Mutations in a nanobody against a guanylate cyclase domain-containing protein

The target was a guanylate cyclase domain-containing protein from Actinomycetota, with the sequence MSENRTRGIQFGAPRASEAPGGTGIEPPVPEWVDVSQTLERWFAFVDVCGFTSYTERYGTPAALAVLTRFRTAVRGVTGRRGVRVLKWLGDGAMLVGVEPGPVIAAVCELGLRFEEDNFDIHAGIAGGHVLLFEGDDYIGPAANHAARLCEAADAGEILALGVAPHLPNWVRIVRETQVQAHGLGLLPQVSQLEVVNLSFDQQAAG

The site comprised helices and adjoining loops bearing aromatic, aliphatic and charged side chains. The binder was a nanobody with the starting sequence QVQLVESGGGLVQAGGSLRLSCAASGSISNARAPGWYRQAPGKQRELVAAIVLGIVTKYADSVKGRFTLSRDNAKNTVYLQMNSLKPEDTAVYYCNVDLKRDYWGQGTQVTVSS

Modelled complex:
Amino acid sequence: MSENRTRGIQFGAPRASEAPGGTGIEPPVPEWVDVSQTLERWFAFVDVCGFTSYTERYGTPAALAVLTRFRTAVRGVTGRRGVRVLKWLGDGAMLVGVEPGPVIAAVCELGLRFEEDNFDIHAGIAGGHVLLFEGDDYIGPAANHAARLCEAADAGEILALGVAPHLPNWVRIVRETQVQAHGLGLLPQVSQLEVVNLSFDQQAAG
Amino acid sequence: QVQLVESGGGLVQAGGSLRLSCAASGSISNARAPGWYRQAPGKQRELVAAIVLGIVTKYADSVKGRFTLSRDNAKNTVYLQMNSLKPEDTAVYYCNVDLKRDYWGQGTQVTVSS
Repeated sequence: MSENRTRGIQFGAPRASEAPGGTGIEPPVPEWVDVSQTLERWFAFVDVCGFTSYTERYGTPAALAVLTRFRTAVRGVTGRRGVRVLKWLGDGAMLVGVEPGPVIAAVCELGLRFEEDNFDIHAGIAGGHVLLFEGDDYIGPAANHAARLCEAADAGEILALGVAPHLPNWVRIVRETQVQAHGLGLLPQVSQLEVVNLSFDQQAAG
Repeated sequence: QVQLVESGGGLVQAGGSLRLSCAASGSISNARAPGWYRQAPGKQRELVAAIVLGIVTKYADSVKGRFTLSRDNAKNTVYLQMNSLKPEDTAVYYCNVDLKRDYWGQGTQVTVSS
């Protein structure tokens, strides 16, 4: 466990869990503000697996090469698919989109691209209604769900919530499971995604 | 299931040169860091040189400027050109290919006499 603390940025800061509202201690948020200002958004967290080990073995120039490759791939894929990089987080990225399909496709394509270089990614995807605060803070559980799924995912795994009706035809659910998410409790019906048809038009869907 | 066969080792006088070759039985074009390690008697195996993602070459400080790492992906071969050899370079040299799993050759002896 202490080795996780040396991987650099701890992602998925528990913003929702650090603000335990609704207990009567804080003033209530006006209900009309919450309802009238919420937006549906889809989030993904994507990390390069084994980055710390690779850096220790091959040094800082090697780490920079991997990070450059990662960020170049993420920019290319997200740009073509209409997905935005909300935040860069060391060897990872936080993505956001309006529609779930493009977010799912972006993450799955990134997995394929990194497999070509014999690197794995792991990722978490979730969507829901959120409030946009001060331009780039999304308030709501979806981003935290995606972060915790990414943390729970093994190397090469893409875990997702609520994606079944939104899958591209070249992506399938290979299993459903439950994830005990630190600070959030049990997340039921988590899907593990897999790419199954590489004759897809998706490399050009951007 | 990649097999690596090293060649080009041998005995050479200080100041001389050798070229090591590592032929792979399969494609290494997507290897994360193909390269060479060495192990002198009584010491731990150390990285000599590796090509990171085909972009950056990492060299051990003790060999910078004297050794040049290259590869030929069409031949699935990694080369180590060793110039200005010193007795301290005496070691068994091992080819390594990182395809998320380490593959190692048998090693080839390099002996540099003074």

Residues are numbered sequentially along each chain, not by an antibody convention. All structures and outcomes were computed, and none was measured. Each candidate was made from and compared with the baseline, the best design up to that point.

The first candidate combined A to I at position 50 with K to W at position 58 and was strongly disfavored by the calculation. Both original CDR2 residues lay against target Y58. Enlarging them together may have crowded that ring, but the mutant could not be placed reliably on the target.

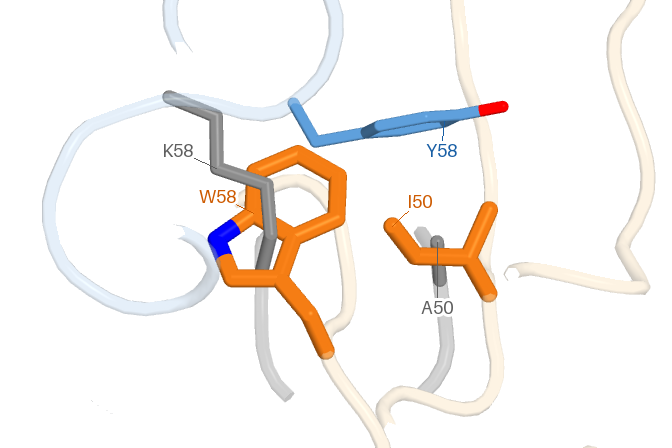
A to I at position 50 and K to W at position 58 near target Y58, with old side chains gray, new ones orange and target residues blue. Dashes in these pictures mark polar contacts in a single prediction; the text goes by what most predictions agree on, which may be fewer bonds.

Mutating N to H at position 30, R to K at position 32 and L to N at position 53 gave a much poorer predicted binder. In CDR1, N30 had hydrogen-bonded to target E116 and N118, while R32 had rested on target Y54, N118 and F119. In CDR2, L53 had covered target A65, V66, R69 and F119. A polar asparagine probably suited this largely nonpolar patch poorly, although no dependable structure emerged to show it.

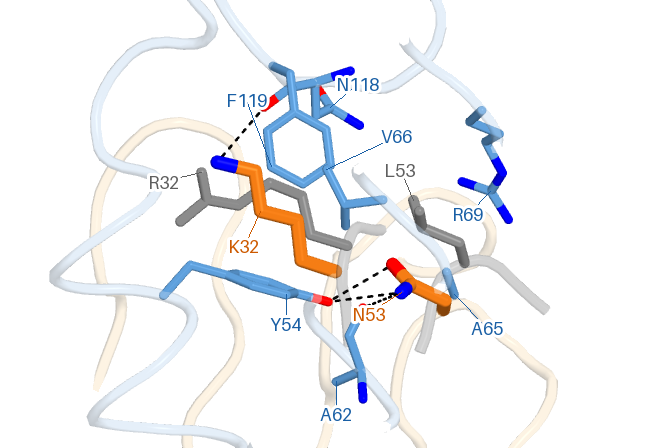
L to N at position 53 and R to K at position 32, with target Y54, V66, R69, N118 and F119.

N to H at position 30, paired with D to Y at position 98, was inferior by the score. Binder H30 kept its hydrogen bond to the target E116 backbone and its backbone bond to target N118, but lost the side-chain bond to N118. In CDR3, D98 had formed a salt bridge with target R57 and a hydrogen bond with target Y58, whereas the tyrosine only grazed target N118. Binder R32 also lost its backbone bond to target Y54. New contacts elsewhere, including binder L53 against target D117, apparently did not compensate.

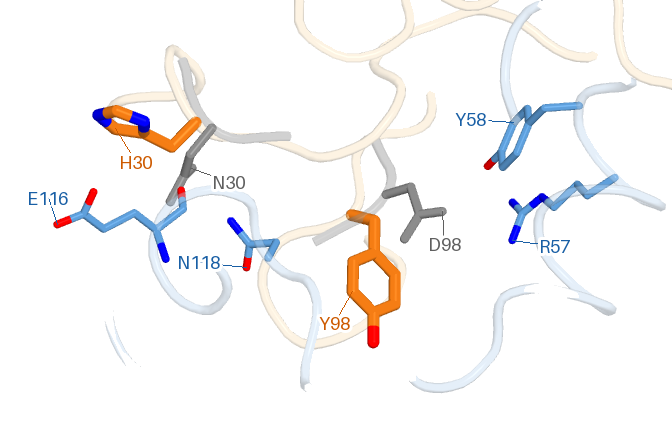
N to H at position 30 and D to Y at position 98, with target R57, Y58, E116 and N118.

The next candidate carried N to M at position 30, K to S at position 58 and D to T at position 102, and was expected to be a far weaker binder. The original residues had supplied hydrogen bonds to target E116 and N118, packing against target Y58 and a salt bridge to target R57, respectively. No reliable binding mode was found, perhaps because several parts of the interface were disturbed at once.

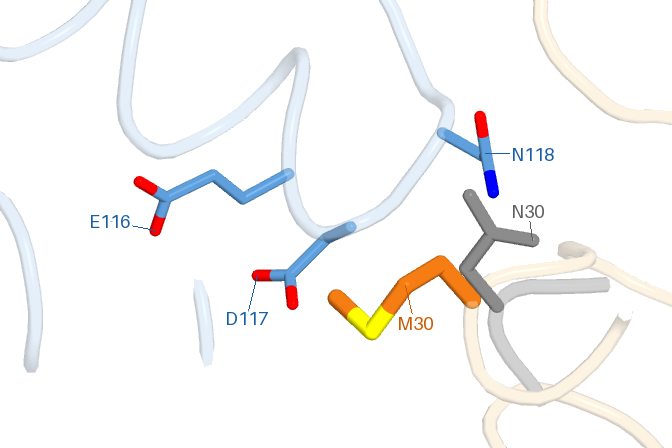
N to M at position 30, with target E116, D117 and N118.

R to H at position 32, L to V at position 53 and D to S at position 98 were together predicted to destabilize the complex greatly. The new contacts were uncertain. Histidine and valine may have been too short to reach target F119 as their predecessors had, and serine lacked the charge that had paired with target R57.

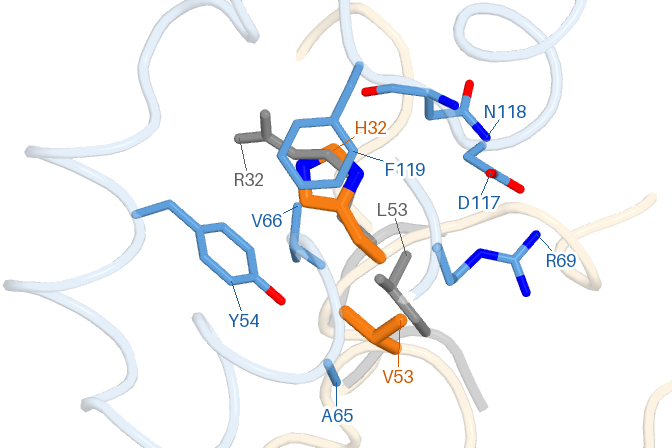
L to V at position 53 and R to H at position 32, with target Y54, V66, R69, N118 and F119.

With A to Y at position 33 and K to Y at position 58, the nanobody was far inferior by the score. Binder A33 and K58 had both touched target Y58. There may have been too little room for added rings around it, though the mutant's position was too uncertain to confirm this.

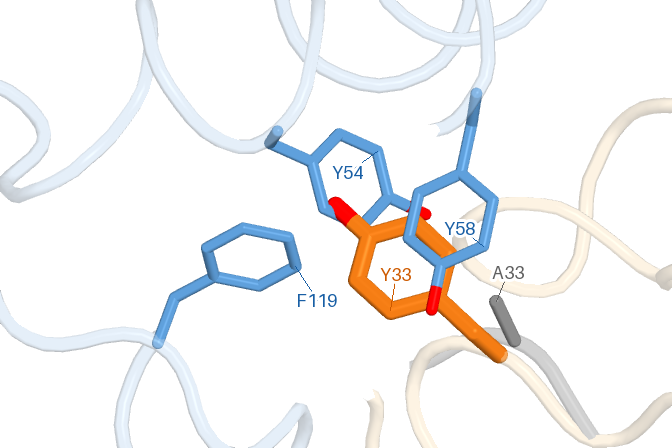
A to Y at position 33, laid onto the earlier design's pose, with target Y54, Y58 and F119.

L to Q at position 53 with D to V at position 98 was heavily disfavored by the calculation. The pair put a polar amide where leucine had met the target's nonpolar patch, and a hydrocarbon where aspartate had met target R57. Either mismatch could have contributed, and no credible complex was obtained.

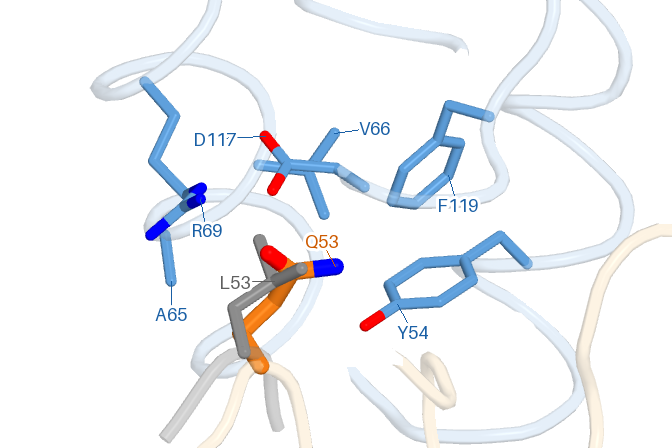
L to Q at position 53, with target A65, V66, R69 and F119.

Combining L to Q at position 53 with D to E at position 98 also produced a much poorer predicted binder. Its placement was again unresolved. Because the charge at position 98 was preserved this time, loss of the leucine's packing was the likelier cause.

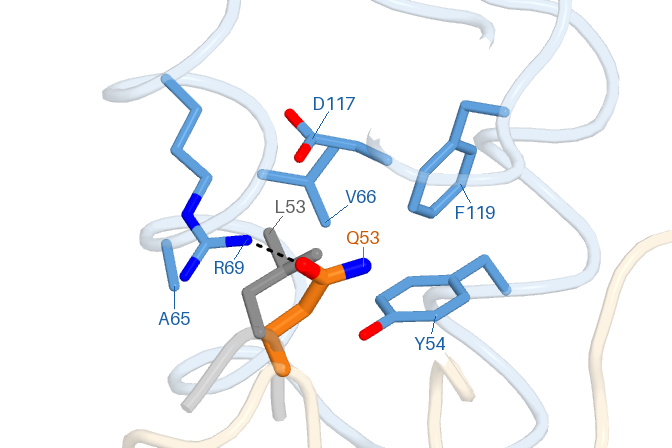
L to Q at position 53, shown among target Y54, A65, V66, R69, D117 and F119.

A to P at position 50 with D to Y at position 98 was about equal by the score, and the baseline was retained. Binder P50 lay against target Y58 as alanine had, and binder L47 joined it there. Y98 gave up the bonds to target R57 and Y58 but made a backbone hydrogen bond to target N118. Binder N30 lost its hydrogen bonds to the target, while binder R32 gained one to the target N118 backbone. Gains and losses appeared to cancel, suggesting that the bonds from positions 30 and 98 were replaceable.

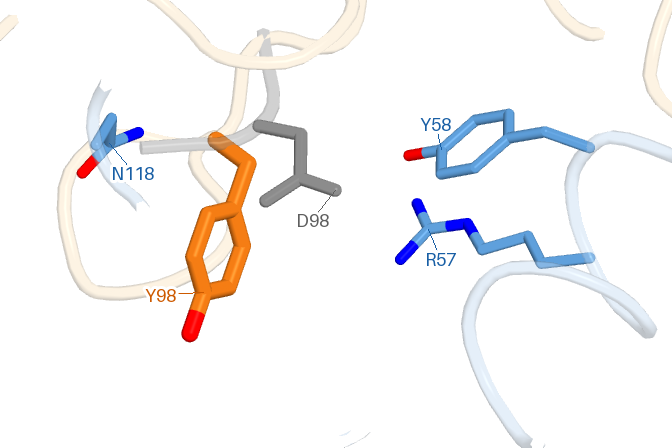
D to Y at position 98, with target R57, Y58 and N118.

V to P at position 52 with L to K at position 99 was favored by the calculation and became the baseline. Binder P52 kept the valine's contacts with target Y58 and A62 but not Y54, and K99 rested on target N118 as leucine had. These contacts did not explain the gain. Proline may have stiffened CDR2, or lysine may have complemented the acidic target residues around N118, but neither mutation was tested alone.

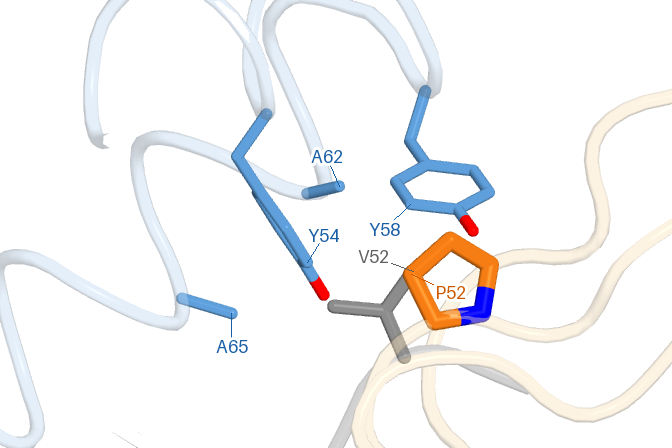
V to P at position 52, with target Y54, Y58, A62 and A65.

A candidate bearing K to N at position 58 and D to N at position 102 was expected to be a much weaker binder. Binder N58 exchanged packing against target Y58 for a hydrogen bond to its backbone, and N102 reduced the salt bridge with target R57 to a hydrogen bond. Neutral amides thus stayed in contact but seemed unable to replace the long lysine chain, the aspartate charge, or both.

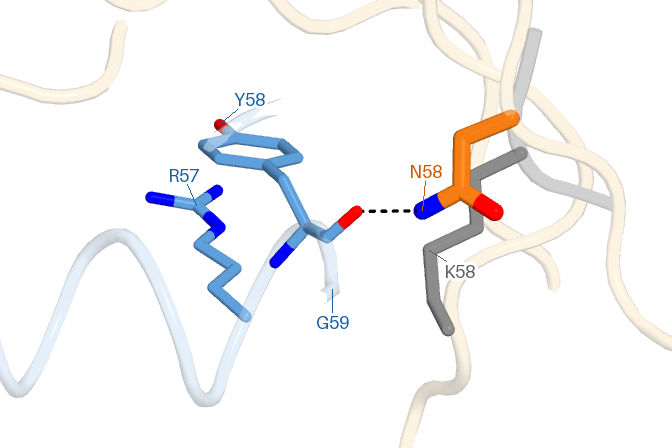
K to N at position 58, with target R57, Y58 and G59.

P to E at position 52, L to G at position 53 and N to F at position 96 were predicted to destabilize the complex severely. Binder E52 still touched target Y58 but not A62, and G53 had no side chain to cover the nonpolar patch. Binder N96 had hydrogen-bonded to target R57, which F96 merely brushed, and framework Y37 lost its bond to the same arginine. Binder A50 also parted from target Y58. The penalty probably reflected these combined losses.

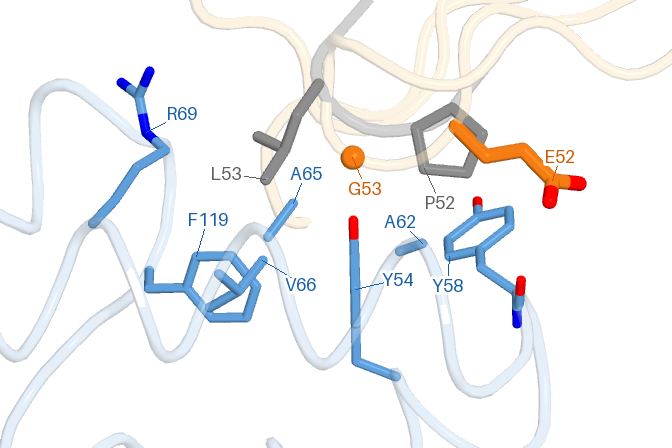
L to G at position 53 and P to E at position 52, with target Y58, A62, A65, V66, R69 and F119.

Mutating S to L at position 29, P to T at position 34 and D to E at position 98 gave a better predicted binder, which was carried forward as the baseline. Positions 29 and 34 made no persistent target contact before or after. Binder E98 preserved the salt bridge to target R57 and the hydrogen bond to target Y58, and binder K100 gained a salt bridge to target E115. The longer acid or a reshaped CDR1 may have adjusted how the loops sat, but their contributions could not be separated.

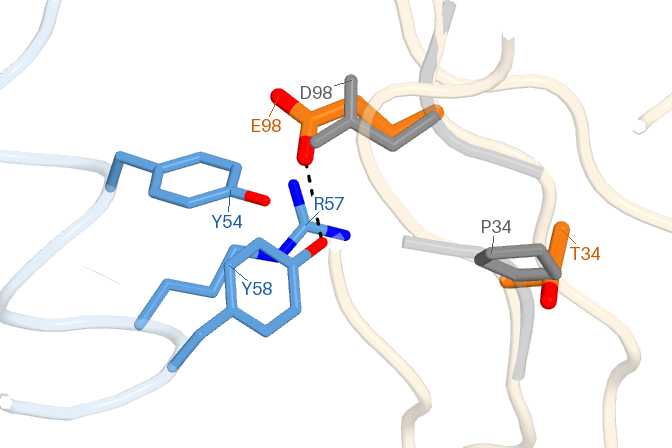
D to E at position 98 and P to T at position 34, with target Y54, R57 and Y58.

A to W at position 33 with L to W at position 53 was strongly disfavored by the calculation. Alanine had fitted against target Y58 and leucine against the nonpolar patch, whereas the mutant had no well-defined placement. Although hydrophobic, tryptophan was probably too bulky at one or both positions.

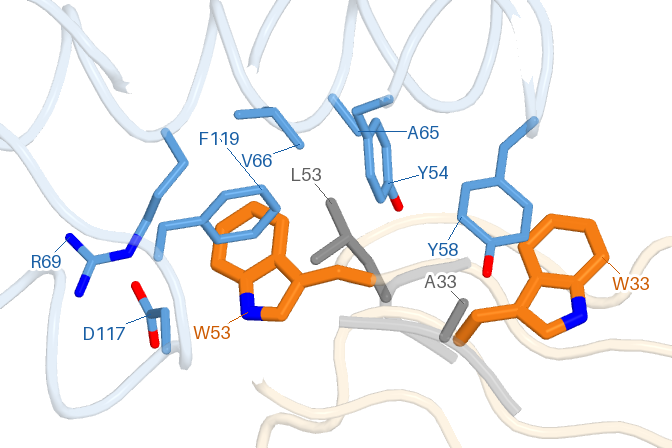
L to W at position 53 and A to W at position 33, with target Y54, Y58, V66, R69 and F119.

R to T at position 32, N to G at position 96 and D to G at position 102 left the design far inferior by the score. Binder T32 maintained the backbone bond to target Y54 and the packing against target N118 and F119. The glycines, however, lost hold of target R57, as did binder Y37. Binder N30 and L53 also lost contact with target E116 and V66, respectively. Stripping partners from R57 was the most plausible cause.

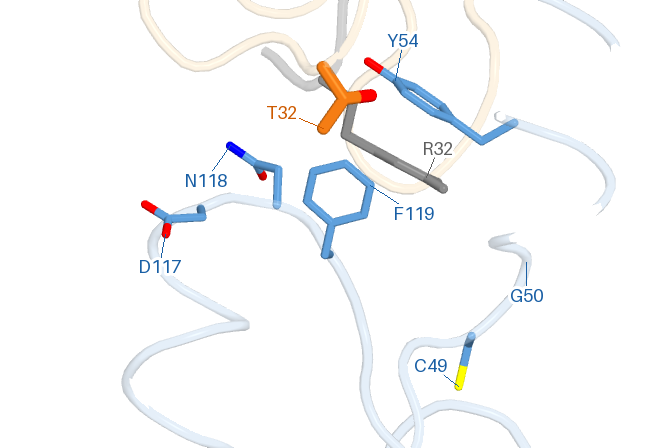
R to T at position 32, with target Y54, D117, N118 and F119.

The best design overall carried S to L at position 29, P to T at position 34, V to P at position 52, D to E at position 98 and L to K at position 99. It was a far better predicted binder than the starting nanobody, although its interface was modelled with only moderate confidence. Its sequence was QVQLVESGGGLVQAGGSLRLSCAASGSILNARATGWYRQAPGKQRELVAAIPLGIVTKYADSVKGRFTLSRDNAKNTVYLQMNSLKPEDTAVYYCNVEKKRDYWGQGTQVTVSS

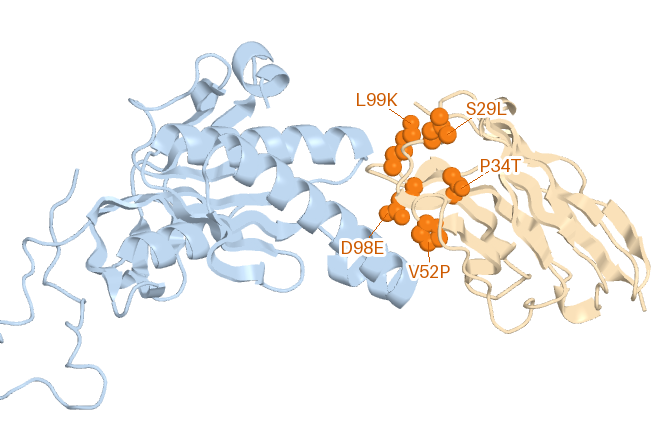
The final complex, with the target pale blue, the binder pale orange and side chains that differ from the start as orange spheres.

Taken together, the predictions favored a binder that surrounded target R57 with hydrogen-bonding groups at Y37 and N96 and acids at positions 98 and 102, although tyrosine at 98 was tolerated alongside proline at 50. Around target Y58, they favored compact binder residues at positions 33, 50 and 52 and the long lysine at 58. The target patch of A65, V66, R69 and F119 was best served by leucine at binder position 53, as every candidate that replaced it fared much worse. Near target N118, the preferred binder had N30 for hydrogen bonds, R32 and K99 for packing, and K100 for salt bridges to target E115 and D120. Because mutations always came in groups, these individual preferences remained inferences. The calculations argued against bulky residues around target Y58, a polar, shorter or much larger side chain at binder position 53, and removal of the polar and charged groups that binder positions 96 and 102 offered to target R57.